A tryptophan sits on a loop of our target, offering a broad ring to pack against and a backbone open to hydrogen bonds. The target is a C40 family peptidase from Rhodococcus, possibly just one domain of it, and the binder is a nanobody. Every structure and outcome here is computed, so binding is predicted rather than measured.

Here is the target: MSLLQPTIAPLHIAPPDQVPAVPFESPAPVVSQFNADPIEQAPLPLTAPTHGQQALAAAESKLGAPYVWGETGPDSFDCSGLAQWAYMQAGVSIPRTTYDQAVGGVPVSEQDLEPGDLVLFYGGEHVGLYAGNGEVVHAPTSGQSVKRAPLDSMPFYRARRY

And here is the starting nanobody: QVQLVESGGGLVQAGGSLRLSCAASGSISRIHQMGWYRQAPGKQRELVAAIIGGRFLNYADSVKGRFTISRDNAKNTVYLQMNSLKPGDTAVYYCNLLIRDRGRGYEYWGQGTQVTVSS

Numbering runs sequentially along each chain, with no antibody scheme. That tryptophan is the target's Trp69, and the nanobody meets it with His32 from CDR1 and with Leu98, Ile99 and Tyr106 from CDR3. His32 also hydrogen-bonds to the target's Glu125. CDR2 covers the target's Tyr122, while the binder's Gln33, Tyr37 and Glu107 hold the loop bearing Thr141 and Ser142. Each round makes edits to the template, meaning the best nanobody so far.

We begin with arginine 55 to glycine, phenylalanine 56 to tyrosine and arginine 100 to lysine. Computed binding goes down sharply. Phe56 in CDR2 had rested on the target's Tyr122, Gly123 and Pro155, while both arginines only grazed the surface. The variant cannot be placed reliably, so the cause is unclear.

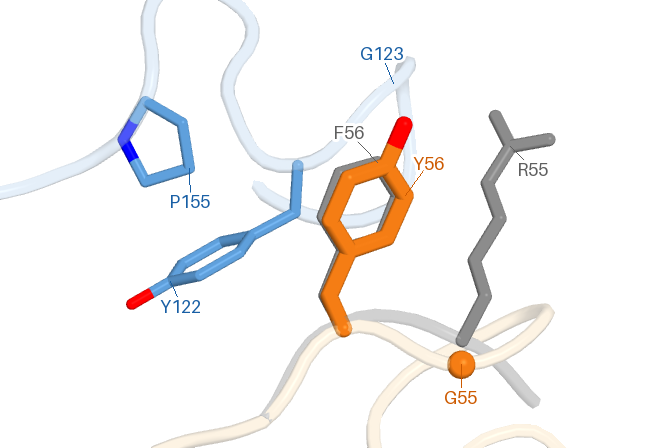
Phenylalanine 56 to tyrosine and arginine 55 to glycine, overlaid near the target's Tyr122, Gly123 and Pro155, with old side chains gray, new ones orange and target residues blue. The close-ups each come from a single predicted structure, whose polar contacts are dashed; only those that persist from model to model count as bonds in the text.

Round two brings asparagine 58 to arginine, leucine 98 to methionine and glycine 103 to aspartate. Predicted affinity increases, and this becomes the template. The pose shifts, and Met98 keeps leucine's contact with the target's Trp69 while also reaching Ser142, as the binder's Trp109 now does. Methionine's flexibility may help, though the credit cannot be divided. The other edits bring like charges together, Arg58 near the target's Lys147 and Asp103 near its Asp100, which hardly explains a gain.

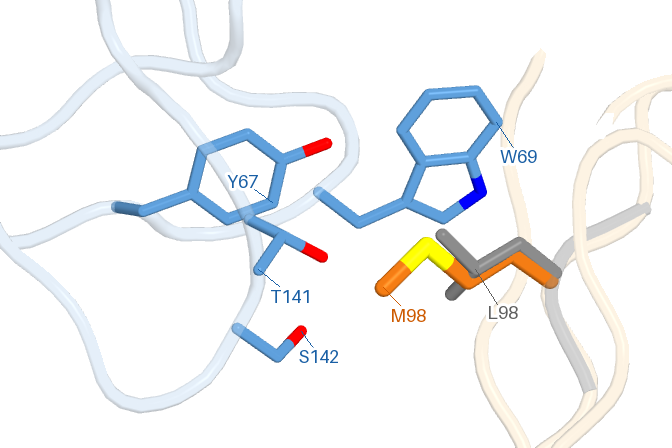
Leucine 98 to methionine, overlaid near the target's Trp69 and Ser142.

Next come methionine 98 to isoleucine, glycine 105 to methionine and glutamate 107 to tyrosine, all in CDR3. The set is computed to be strongly unfavorable. Met98 and Glu107 both bridged the target's Trp69 and Ser142. No convincing pose emerges, perhaps because branched or bulky replacements fit that space poorly.

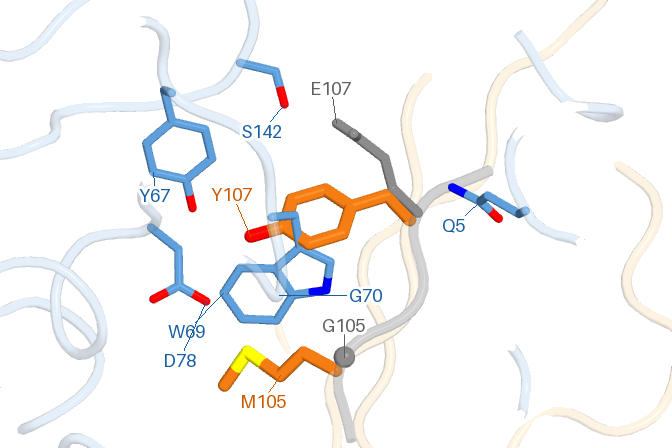
Glutamate 107 to tyrosine and glycine 105 to methionine, overlaid near the target's Trp69 and Ser142.

With glycine 53 to tyrosine, glycine 105 to lysine and tyrosine 106 to tryptophan, predicted affinity decreases steeply. The glycines lay just against the target's Glu125 and Trp69, respectively, and Tyr106 packed on its Ile8 and made a backbone bond to Trp69. All three edits add bulk, so crowding is plausible, but there is no dependable pose to inspect.

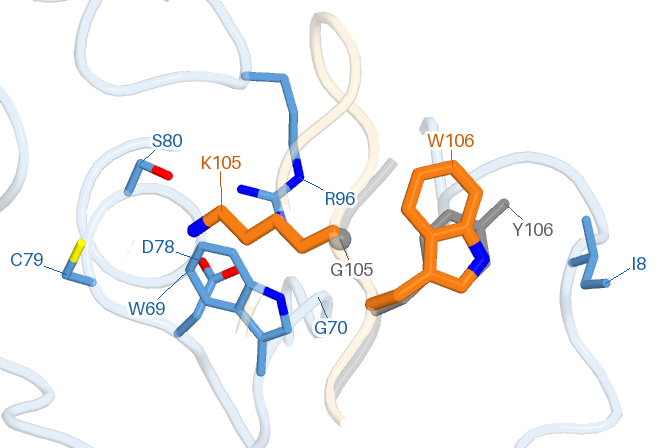
Tyrosine 106 to tryptophan and glycine 105 to lysine, overlaid near the target's Ile8 and Trp69.

Round five takes arginine 30 to glycine, arginine 104 to proline and tyrosine 106 to histidine. Computed binding goes far down, and the placement becomes uncertain. Glycine cannot replace Arg30's salt bridge to the target's Glu125 or its hydrogen bond to the target's Tyr99. Arg104 had no lasting contact, but proline could bend the loop carrying residue 106.

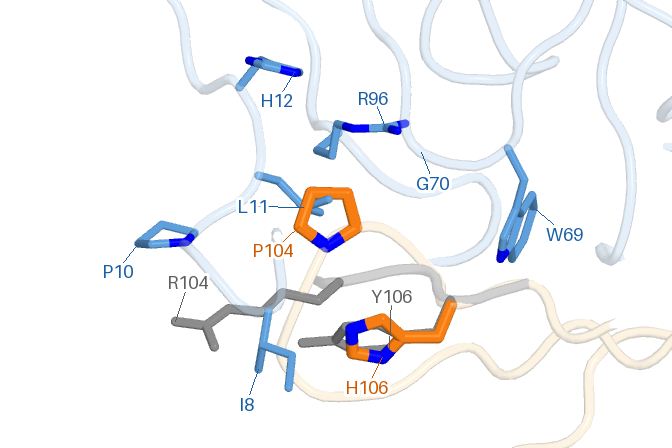
Arginine 104 to proline and tyrosine 106 to histidine, overlaid near the target's Ile8 and Trp69.

Now take arginine 30 to threonine, histidine 32 to serine and tyrosine 108 to phenylalanine. These are computed to be highly unfavorable, with no trustworthy pose. Tyr108 was peripheral, but Arg30 and His32 both engaged the target's Glu125, and shorter side chains probably cannot reach it.

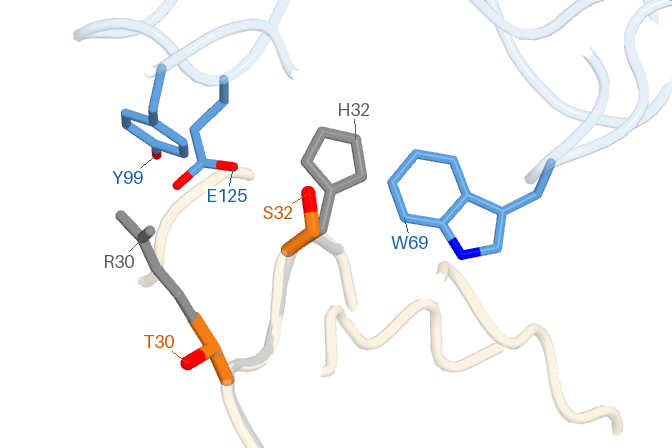
Histidine 32 to serine and arginine 30 to threonine, overlaid near the target's Trp69, Tyr99 and Glu125.

Round seven combines arginine 30 to tyrosine, phenylalanine 56 to tyrosine and methionine 98 to glycine. Predicted affinity decreases greatly. The nanobody docks differently: neither tyrosine finds a steady partner, and Gly98 merely brushes the target's Tyr157 and Arg158. Losing methionine's packing on Trp69 may be what dislodges it.

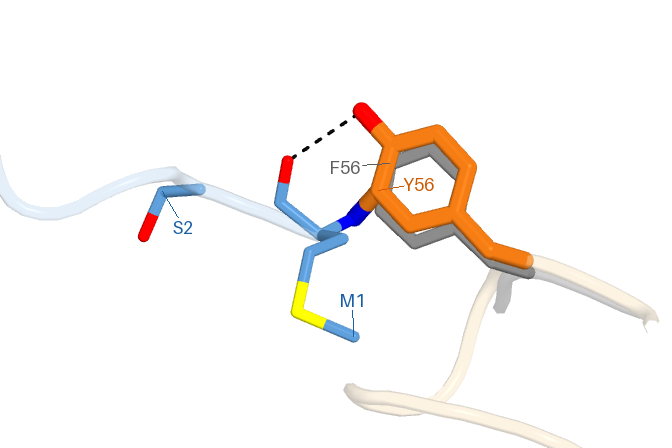
Phenylalanine 56 to tyrosine, overlaid near the target's Met1 and Ser2.

For isoleucine 99 to tyrosine, arginine 102 to glycine and glycine 105 to leucine, computed binding goes down heavily. The binder's Ile99 bonded to the target's Trp69 through its backbone, Gly105 skimmed that same residue, and Arg102 had no regular partner. Larger side chains might distort CDR3 here, though no clear pose shows it.

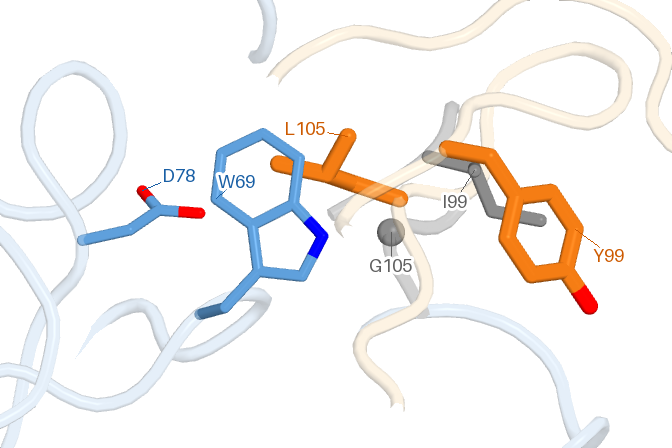
Glycine 105 to leucine and isoleucine 99 to tyrosine, overlaid near the target's Trp69 and Asp78.

Round nine tries aspartate 103 to histidine, tyrosine 106 to histidine and glutamate 107 to asparagine. The combination is computed to be very unfavorable, leaving the docking unresolved. Any relief of repulsion with the target's Asp100 is apparently outweighed, perhaps by disturbing two residues that held its Trp69 and Ser142.

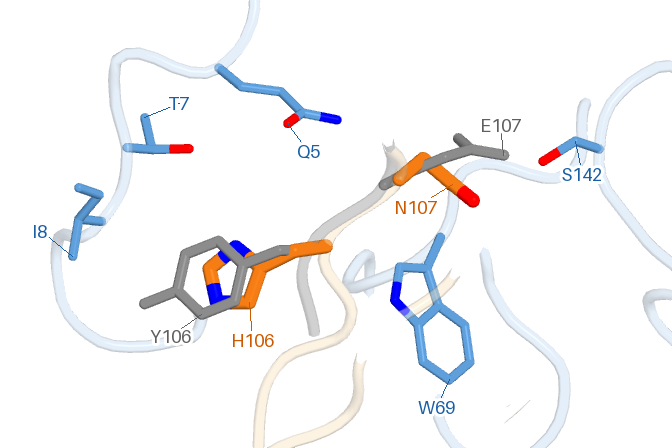
Glutamate 107 to asparagine and tyrosine 106 to histidine, overlaid near the target's Ile8, Trp69 and Ser142.

Then we have arginine 30 to tyrosine with isoleucine 99 to leucine. Computed binding goes up, and both edits join the template. In a shifted pose, Tyr30 gives up the salt bridge but hydrogen-bonds to the target's Tyr99 and Glu125, and packs on the latter. Leu99 preserves the backbone bond to Trp69. So position 30 need not be charged, and Tyr30 alone seems unlikely to explain round seven.

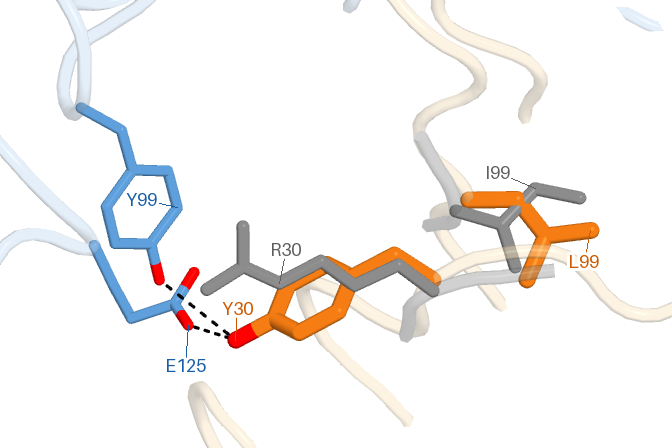
Arginine 30 to tyrosine and isoleucine 99 to leucine, near the target's Tyr99 and Glu125.

After arginine 55 to lysine, arginine 58 to lysine and methionine 98 to glycine, predicted affinity decreases drastically and no pose is credible. The CDR2 arginines made only glancing contacts, and lysine keeps their charge. Suspicion again falls on stripping away the side chain that packs on the target's Trp69.

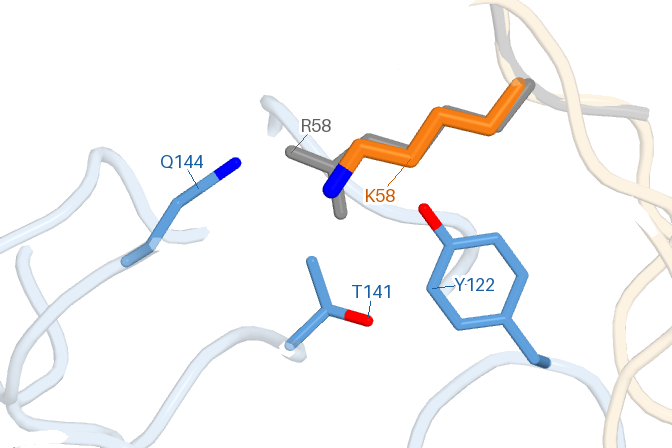
Arginine 58 to lysine, overlaid near the target's Tyr122, Thr141 and Gln144.

Round twelve is arginine 55 to tyrosine, arginine 104 to histidine and glutamate 107 to glutamine. Computed binding goes down a long way, without a reliable placement. The arginines offered little contact, whereas Glu107 hydrogen-bonded to the target's Ser142. Glutamine has nearly the same shape, so the carboxylate itself may matter.

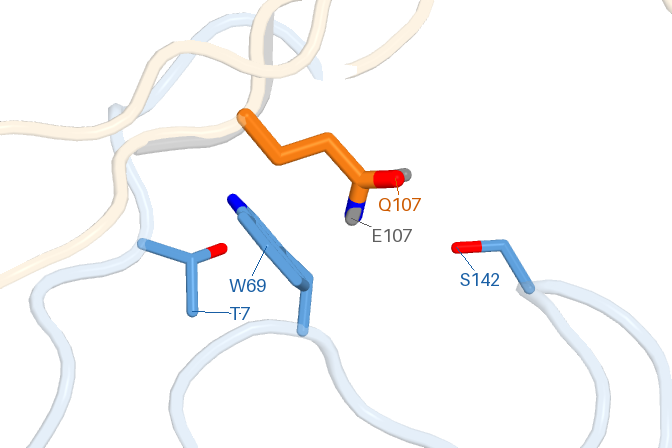
Glutamate 107 to glutamine, overlaid near the target's Trp69 and Ser142.

Consider glycine 53 to asparagine, arginine 58 to tyrosine and tyrosine 108 to phenylalanine. Together they are computed to be markedly unfavorable. The pose moves, Asn53 presses against the target's Glu125, and Tyr58 loses arginine's light contacts with Tyr122, Thr141 and Gln144. The binder's position 108 stays unengaged. These contacts do not readily explain so large a loss.

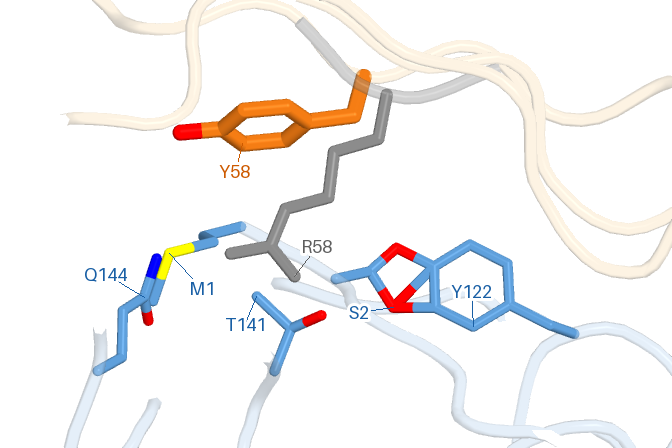
Arginine 58 to tyrosine, with the target's Tyr122, Thr141 and Gln144.

Round fourteen makes arginine 58 to phenylalanine, methionine 98 to lysine and arginine 100 to lysine. Predicted affinity decreases severely, and the pose is in doubt. The binder's Arg100 had packed on the target's Tyr99, and Met98 on its Trp69. Lysine lacks arginine's flat face, and burying its charge in methionine's place could be costly.

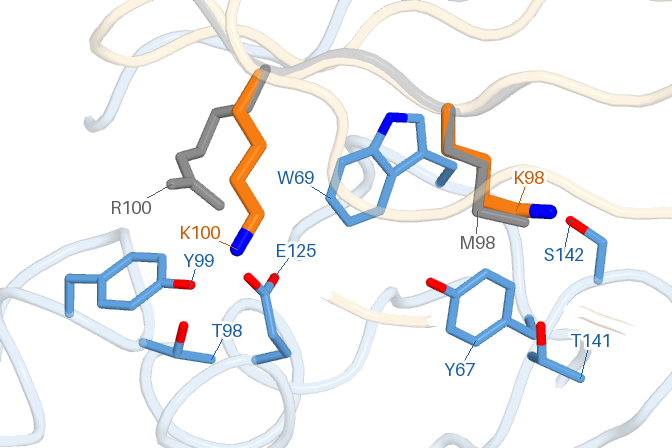
Arginine 100 to lysine and methionine 98 to lysine, overlaid near the target's Trp69 and Tyr99.

Round fifteen brings arginine 55 to lysine, phenylalanine 56 to tyrosine and leucine 57 to proline. Predicted affinity increases, and all three are kept. As the pose shifts, Tyr56 still covers the target's Tyr122 and Gly123 but leaves Pro155, and the binder's Glu107 stops packing on Trp69. Lys55 and Pro57 have no steady contacts. Proline might stiffen CDR2, but the contacts do not account for the gain.

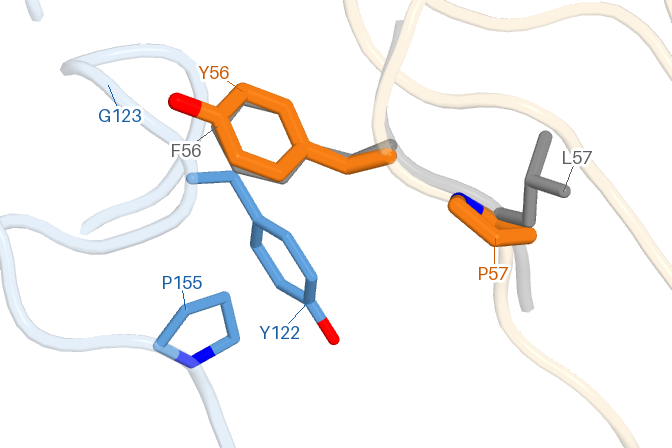
Phenylalanine 56 to tyrosine and leucine 57 to proline, near the target's Tyr122, Gly123 and Pro155.

This design, carrying the edits of rounds two, ten and fifteen, is the best overall. Its computed binding is far above the start's, although its modelled interface is only moderately certain.

Here is its sequence: QVQLVESGGGLVQAGGSLRLSCAASGSISYIHQMGWYRQAPGKQRELVAAIIGGKYPRYADSVKGRFTISRDNAKNTVYLQMNSLKPGDTAVYYCNLMLRDRDRGYEYWGQGTQVTVSS

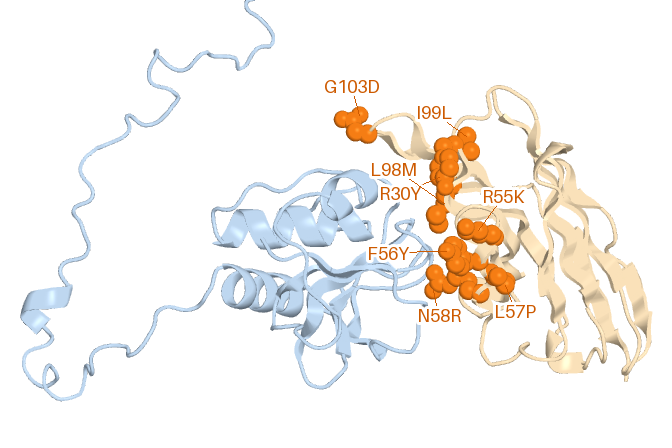
The whole final complex, with the target pale blue, the binder pale orange and side chains that differ from the start as orange spheres.

So what does this target want? Around its Trp69, the predictions favor a hydrophobic side chain such as methionine at binder position 98, His32 alongside, and backbone bonds from Leu99 and Tyr106. At its Glu125, they favor hydrogen-bonding rings, the binder's Tyr30 and His32. Its Tyr122 takes nonpolar and aromatic packing from Ile52 and Tyr56, and its Tyr99 takes the binder's Arg100. Its Thr141 and Ser142 suit hydrogen-bonding partners, Gln33, Tyr37 and Glu107, with Arg58 packed beside them.

The predictions disfavor variants that put glycine, isoleucine or lysine at binder position 98, shorten residue 30 or 32, enlarge Gly53 or Gly105, or replace Arg100, Tyr106 or Glu107. Since edits always arrive in groups, these are patterns to test one at a time.